# Nanobody design against a PadR-family regulator

The target was a protein from Actinomycetes that carries the N-terminal domain of a PadR transcription regulator. The binder was a nanobody, numbered here sequentially along its chain, like the target, rather than by an antibody scheme.

Target sequence: MVGDMTIPLAPPSFWILTALASHRRHGYEILQVAATASDGRVSLKVPTLYAALERLEANGSIRADGEEIVNGRARRYFVITDEGAARLSEEVDSMEQAARAARAQLTTHKSAFAFTPAALA

Starting nanobody: QVQLQESGGGLVQPGGSLRLSCAASGRTDDKVIMGWFRQAPGKGREFVASIFSPLGMIDYTDSVKGRFTISRDNAKNTMYLQMNNLKPEDTATYYCARDSEGKFKRGEEYFDHWGQGTQVTVSS

Co-folded model of the target and the binder:
Amino acid sequence: MVGDMTIPLAPPSFWILTALASHRRHGYEILQVAATASDGRVSLKVPTLYAALERLEANGSIRADGEEIVNGRARRYFVITDEGAARLSEEVDSMEQAARAARAQLTTHKSAFAFTPAALA
Amino acid sequence: QVQLQESGGGLVQPGGSLRLSCAASGRTDDKVIMGWFRQAPGKGREFVASIFSPLGMIDYTDSVKGRFTISRDNAKNTMYLQMNNLKPEDTATYYCARDSEGKFKRGEEYFDHWGQGTQVTVSS
């Protein structure tokens, strides 16, 4: 599972790895960072976050990194692994390539549209 | 499908303590967000606390931090609110609720299963 670099990251997995790329974080921090990094476009549901964390831990992309007691309750922290960071980096490269391809096609559309008769308007 | 029943309310003097319970029955699930709200006479329901046990996620409104402790016993399908150092402004009907949206936010609109409420009165 961890070694299959050709399968795209599911959106929750992408944002979890992004949130953990720079810092050790607990679940609430991951939600906050995902929302901020996506400019408010992503609002992960907590059960979805939990399921994605379980999958990422099972495939070695993250690991548990201790607990903190807050108001009598353990708060679980996670870190990205070297394998998780490599997987995220590959996904980012793929996304950048896709964006360049789309932008090139849009530029062709704008050029064709620029020769469409604006004289009617 | 889920039935929620609060208990443990009562009359207590300022500085006193109470422990509220919220028993869940029917189709229960330990991977859900549970919360407490309260409603004073003539006011809307306000968020008190919430918990998502599997990740240890807990949120409290500012006025109860350090005085109230939310917890959940998954084996008993019961959520608790330990209320210490109670003040007259804590007087309200307390409701437990379940968050169907899963966003871990404070608004009552995110909660769709509600108990009947239990009265807490803090008075001399």

The site combined a largely nonpolar helical surface of the target (G27, Y28, V46, L49, Y50 and L53) with loop residue K45 and strands bearing E67, R73, R75 and R76. All structures and binding effects described here were computed, not measured.

Each variant was built on the best design so far, called the reference, and compared with it. The starting nanobody was the first reference, and every change was made in the binder.

## I33L + K103E

I33L + K103E left predicted affinity about the same, and the reference was kept. In CDR3, K103 had only grazed the target's S43 to V46 stretch, whereas E103 packed against target K45 and formed a salt bridge with it. In CDR1, L33 lost the packing that I33 had made on target V46. A gain may have offset a loss, but the changes were not tested separately.

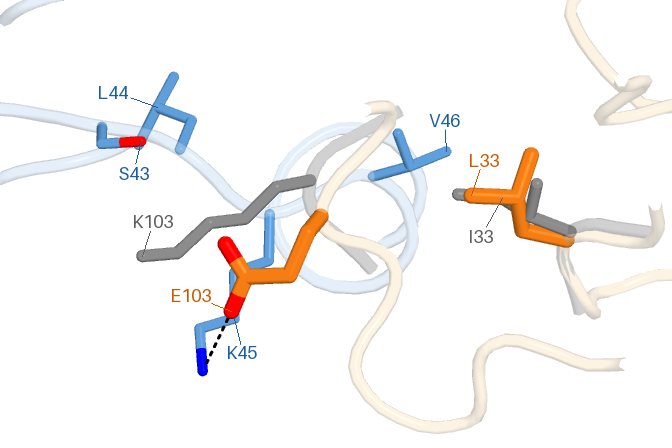
K103E and I33L are shown near target S43, L44, K45 and V46, with old side chains in gray, new ones in orange and target residues in blue. Each close-up shows one of several predicted models, with close polar atoms joined by dashes; a bond that most other predictions lack is treated as absent in the text.

## K31S + I33L + S53H

K31S + I33L + S53H was predicted to weaken binding greatly and was dropped. In the reference, K31 lay against target Y50, I33 met target V46, and S53 in CDR2 hydrogen-bonded to target R73. The variant could not be placed reliably on the target. Since the previous variant had accommodated I33L, shortening residue 31 or enlarging residue 53 seemed the likelier cause.

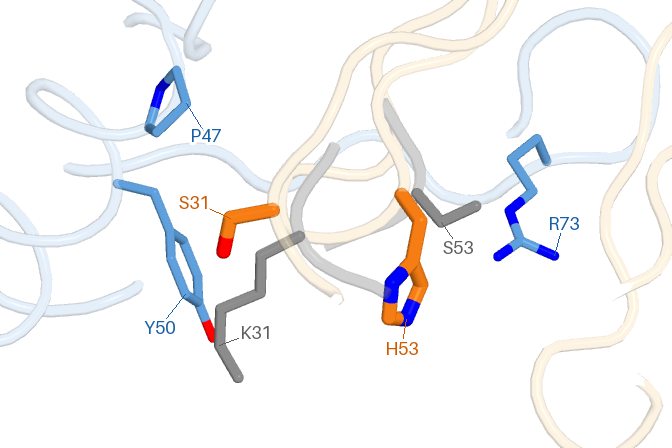
K31S and S53H are overlaid on the reference pose, near target P47, Y50 and R73.

## M57S

With M57S, predicted affinity fell sharply, so methionine stayed. M57 in CDR2 had packed against target G27, Y28 and V46, and the serine variant yielded no dependable complex. A short, polar side chain probably could not fill the nonpolar space that methionine reached.

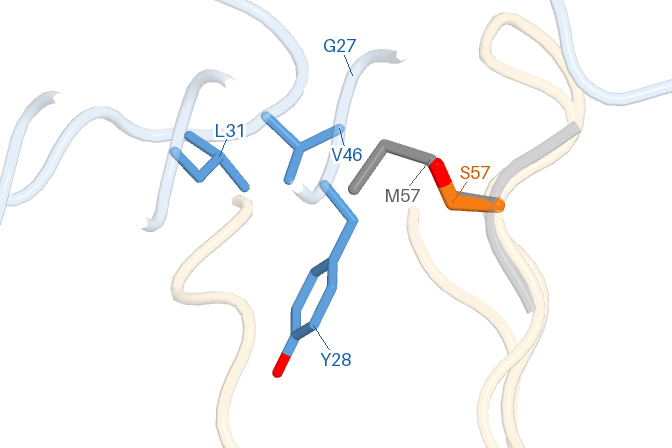
M57S is overlaid on the reference pose, beside target G27, Y28, L31 and V46.

## D59E

D59E was neither superior nor inferior by the score and was not adopted. D59 in CDR2 had made no consistent contact, and the longer glutamate only brushed target Y28. Binder M57 also lost its packing on target G27. In this setting, the extra reach found no firm partner.

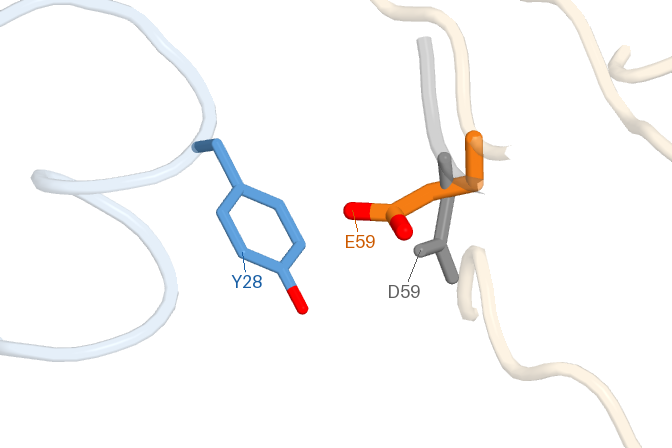
D59E is shown beside target Y28.

## G56R + I58F + K103D

G56R + I58F + K103D was predicted to strengthen binding and became the reference. G56 in CDR2 had scarcely met the target's strands, but R56 formed a salt bridge with target E67 and packed on target A74 and R76. F58 rested on target R73, as isoleucine had, now offering an aromatic ring, a common partner for arginine. D103 replaced a like charge near target K45 with packing and a salt bridge. Any of these changes could have contributed.

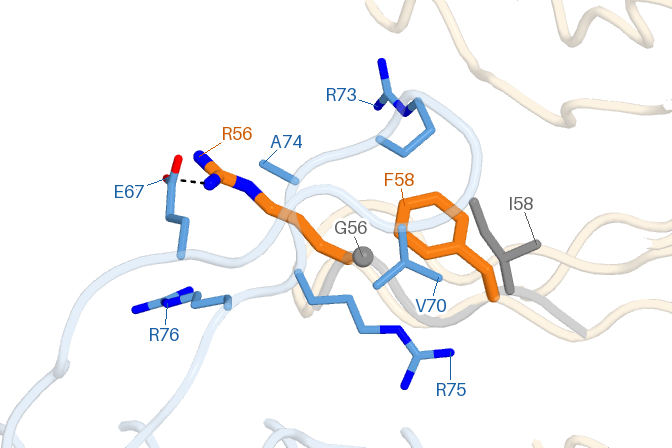
G56R and I58F are shown against target E67, V70, R73, A74, R75 and R76.

## I33K + F52S + F58W

I33K + F52S + F58W was far inferior by the score and was discarded. I33 had contacted target V46, F52 in CDR2 had covered target V46 and Y50, and F58 had lain on target R73. No trustworthy arrangement emerged for the variant. Adding a charge beside a nonpolar patch while removing the ring that covered it was a plausible cause, though the larger tryptophan could not be excluded here.

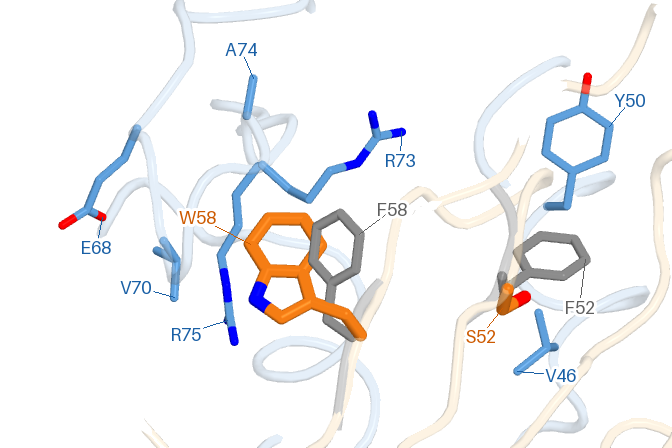
F58W and F52S are overlaid on the reference pose, near target V46, Y50, V70, R73 and R75.

## F52L + R56Q

Predicted affinity dropped steeply with F52L + R56Q, and the reference stood. Leucine kept residue 52 nonpolar but lacked the flat ring that had met target V46 and Y50. Glutamine lacked the charge that had paired R56 with target E67. The binding position was too uncertain to show which loss mattered.

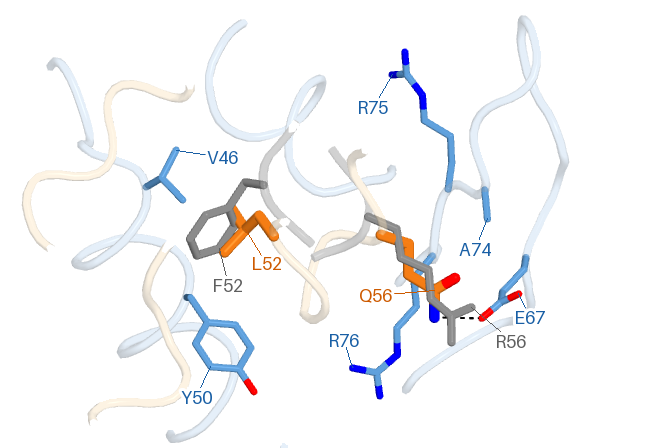
R56Q and F52L are shown with target V46, Y50, E67, A74, R75 and R76.

## F58H + D59T + D103G

F58H + D59T + D103G was predicted to diminish binding severely and was set aside. It put a smaller, more polar ring where F58 had met target R73, removed the acid near target Y28, and deleted the side chain paired with target K45. Without a credible modelled complex, the damage could not be assigned to any single change.

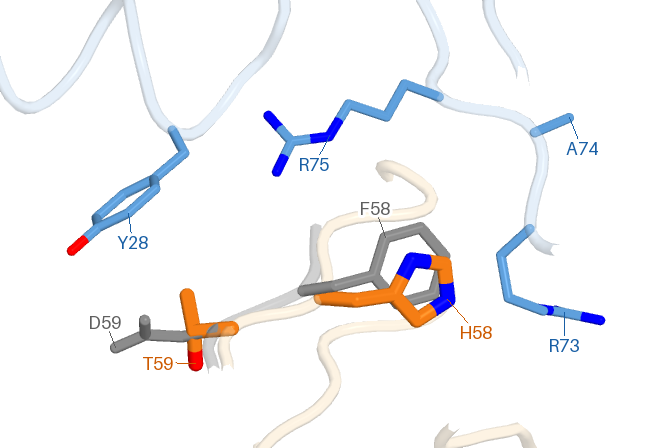
F58H and D59T are overlaid on the reference pose, near target Y28, R73, A74 and R75.

## G102A

G102A was predicted to weaken binding, so glycine was retained. This CDR3 residue formed a backbone-to-backbone hydrogen bond with target V46. Alanine preserved that bond and added packing on target P47. Elsewhere, binder M57 gained contact with target L49, while the backbone of binder P54 lost a hydrogen bond to target R76. The added methyl group may have shifted a close fit or restricted the loop's backbone.

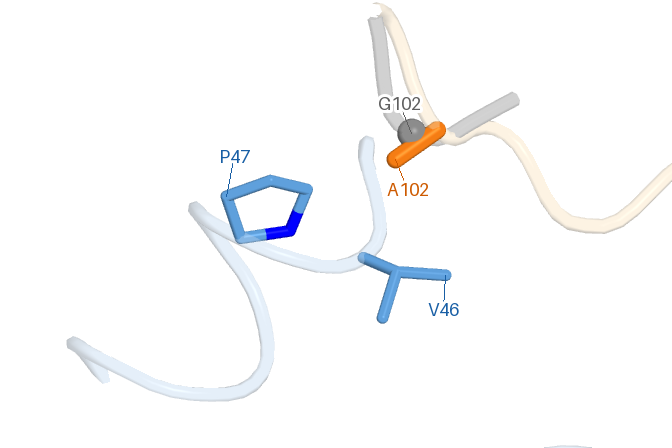
G102A is shown beside target V46 and P47.

## D59G + E101K + G102K

For D59G + E101K + G102K, predicted affinity fell a long way, and none of the changes was kept. D59 had lightly touched target Y28, E101 had skimmed target K45 and P47, and G102 had bonded to the backbone of target V46. The variant had no reliable placement. Lysines near target K45 may have been repelled, and a long side chain probably fitted poorly where even alanine had been unfavorable.

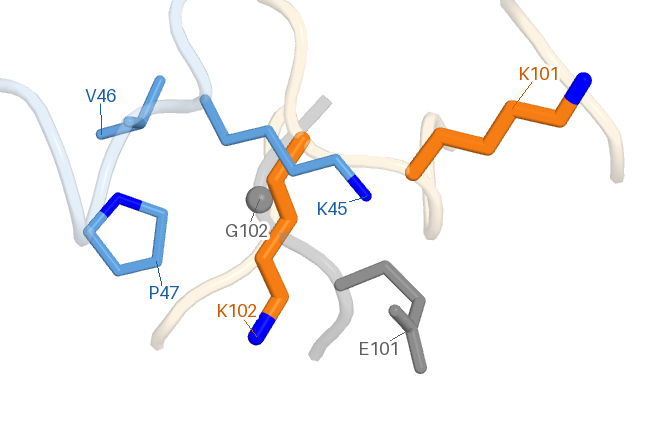
G102K and E101K are shown near target K45, V46 and P47.

## F52M + R56V

F52M + R56V proved much inferior by the score and was rejected. Flexible methionine replaced the ring on target V46 and Y50, and valine could not reproduce the salt bridge to target E67. Again the complex was poorly defined. Every variant lacking F52 had fared badly, although each also carried other changes.

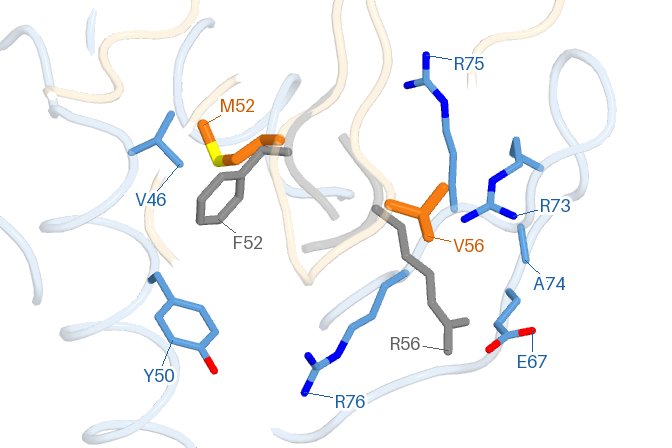
R56V and F52M are overlaid on the reference pose, near target V46, Y50, E67, A74 and R76.

## P54R + F58W

P54R + F58W had little effect on predicted affinity, leaving the reference in place. In CDR2, R54 kept proline's packing on target Y50 and its backbone bond to target R76, and added a hydrogen bond to that tyrosine. W58 spread beyond target R73 onto V70 and R75. The extra contacts brought no net gain, but the tolerance of tryptophan here suggested that I33K or F52S lay behind the earlier loss.

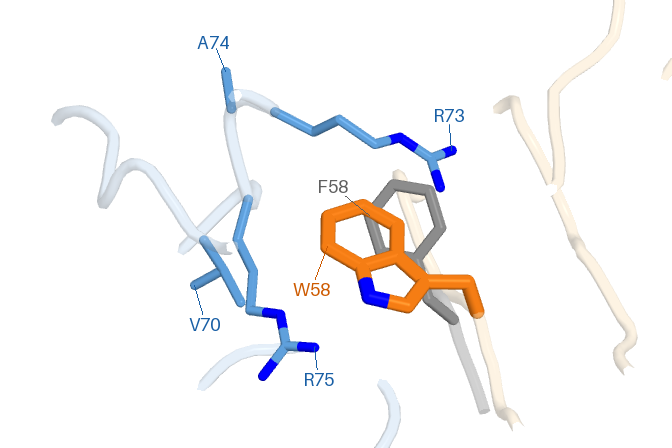
F58W is shown against target V70, R73, A74 and R75.

## R56G + D103N

R56G + D103N was predicted to leave binding roughly unchanged and was not carried forward. G56 gave up the salt bridge to target E67 and barely reached the strand. N103 still packed on target K45, with a hydrogen bond replacing the salt bridge. Binder F58 gained packing on target V70 and binder D59 a hydrogen bond to target Y28, while binder L55 lost contact with target F78.

The charges at 56 and 103 thus appeared dispensable, perhaps because other contacts compensated. This pointed toward F58 in the earlier gain and toward the loss of F52 in the variants containing R56Q or R56V, without proving either.

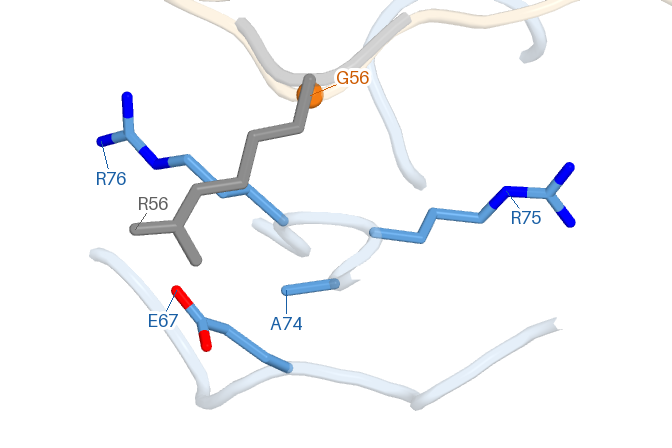
R56G is shown near target E67, A74, R75 and R76.

## I33V + D59E

I33V + D59E was predicted to boost binding and became the reference. The smaller V33 still packed on target V46. Whereas D59 had only grazed target Y28, E59 packed against it and formed a salt bridge with target R75. Binder F58 added contacts with target V70 and A74, and binder M57 exchanged target V46 for L49. Binder P54 lost its backbone bond to target R76, and binder L55 lost its packing on target F78.

D59E alone had been neutral in the starting design. Its salt bridge here may therefore have depended on V33 or on the changes adopted in between.

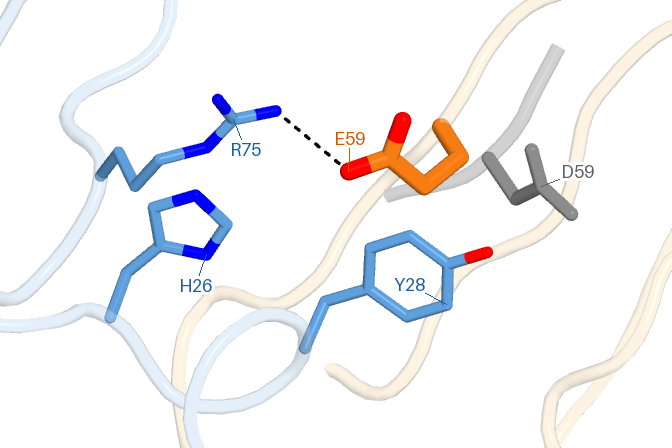
D59E is shown with target H26, Y28 and R75.

## F111Y

F111Y scored about level with the reference and was not retained. Neither ring at this CDR3 position made steady contact with the target, so the added hydroxyl had no evident partner there. Binder M57 picked up packing on target L31, and binder framework residue I70 a backbone hydrogen bond to target R73, without net benefit.

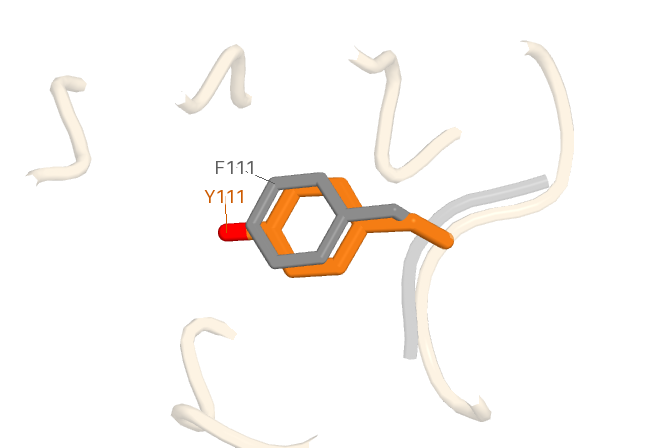
F111Y is shown, with no target residue close enough to be drawn.

## M57Y

M57Y was predicted to diminish binding drastically, and methionine again stayed. M57 had fitted against target G27, Y28 and L49, whereas the tyrosine variant could not be positioned with confidence. Together with M57S, this suggested a space suited to a flexible, nonpolar chain, with serine too small and tyrosine too bulky or rigid.

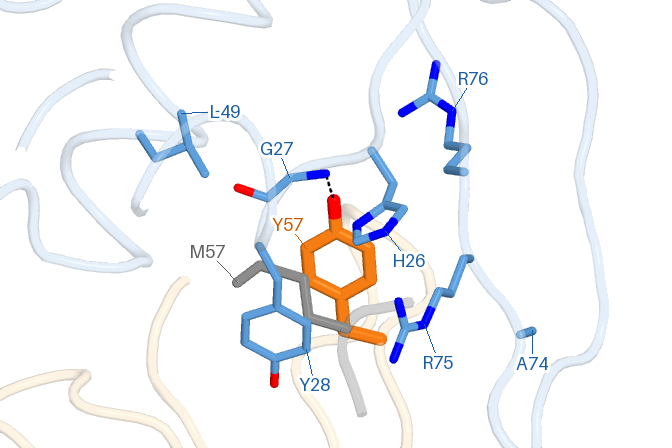
M57Y is shown among target H26, G27, Y28, L49, A74, R75 and R76.

## R106P

Predicted affinity rose with R106P, which became the reference. Neither arginine nor proline at this CDR3 position touched the target consistently, so contacts did not explain the gain. Proline may have stiffened the loop in a useful shape, or removing a positive charge may have suited this basic site.

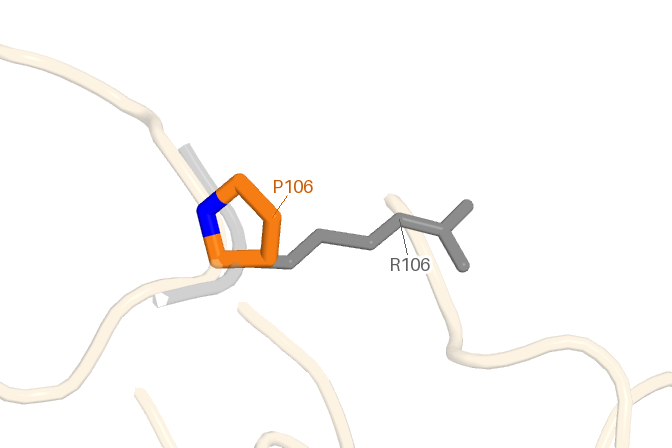
R106P is shown, with no target residue near enough to appear.

## The resulting design

The best design overall carried I33V + G56R + I58F + D59E + K103D + R106P. It was far superior to the starting nanobody by the score, although its modelled interface was only moderately confident.

Final nanobody: QVQLQESGGGLVQPGGSLRLSCAASGRTDDKVVMGWFRQAPGKGREFVASIFSPLRMFEYTDSVKGRFTISRDNAKNTMYLQMNNLKPEDTATYYCARDSEGDFKPGEEYFDHWGQGTQVTVSS

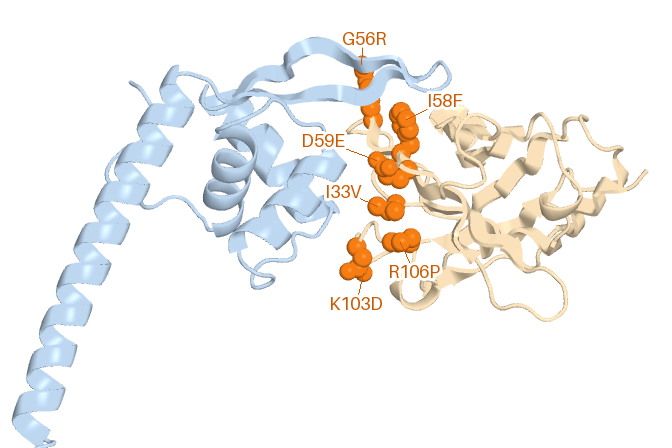
The whole final complex is shown with the target in pale blue, the binder in pale orange and the side chains that differ from the start as orange spheres.

## What the predictions favored

On the target's helices, the predictions favored nonpolar packing. Binder M57, against target G27, Y28 and L49, had the clearest support from single changes. An aromatic F52 over target V46 and Y50 also appeared important, with a small branched residue at binder position 33 nearby. Binder K31 and P54 lay on target Y50, while L55 and F104 added packing but were never varied.

Along the target's strands, the preferred design placed a large aromatic ring at binder position 58 over R73, and a glutamate at 59 within reach of R75. Binder R56 paired with target E67 but appeared optional. In CDR3, the predictions favored glycine at 102 against the backbone of target V46, an acid or amide at 103 facing target K45, and proline at 106, outside the contact surface.

They argued against a small polar or bulky aromatic residue at binder position 57 and against adding a side chain at 102. Less certainly, because these changes came in combinations, they discouraged removing the ring at 52 or adding positive charge near target K45 and V46.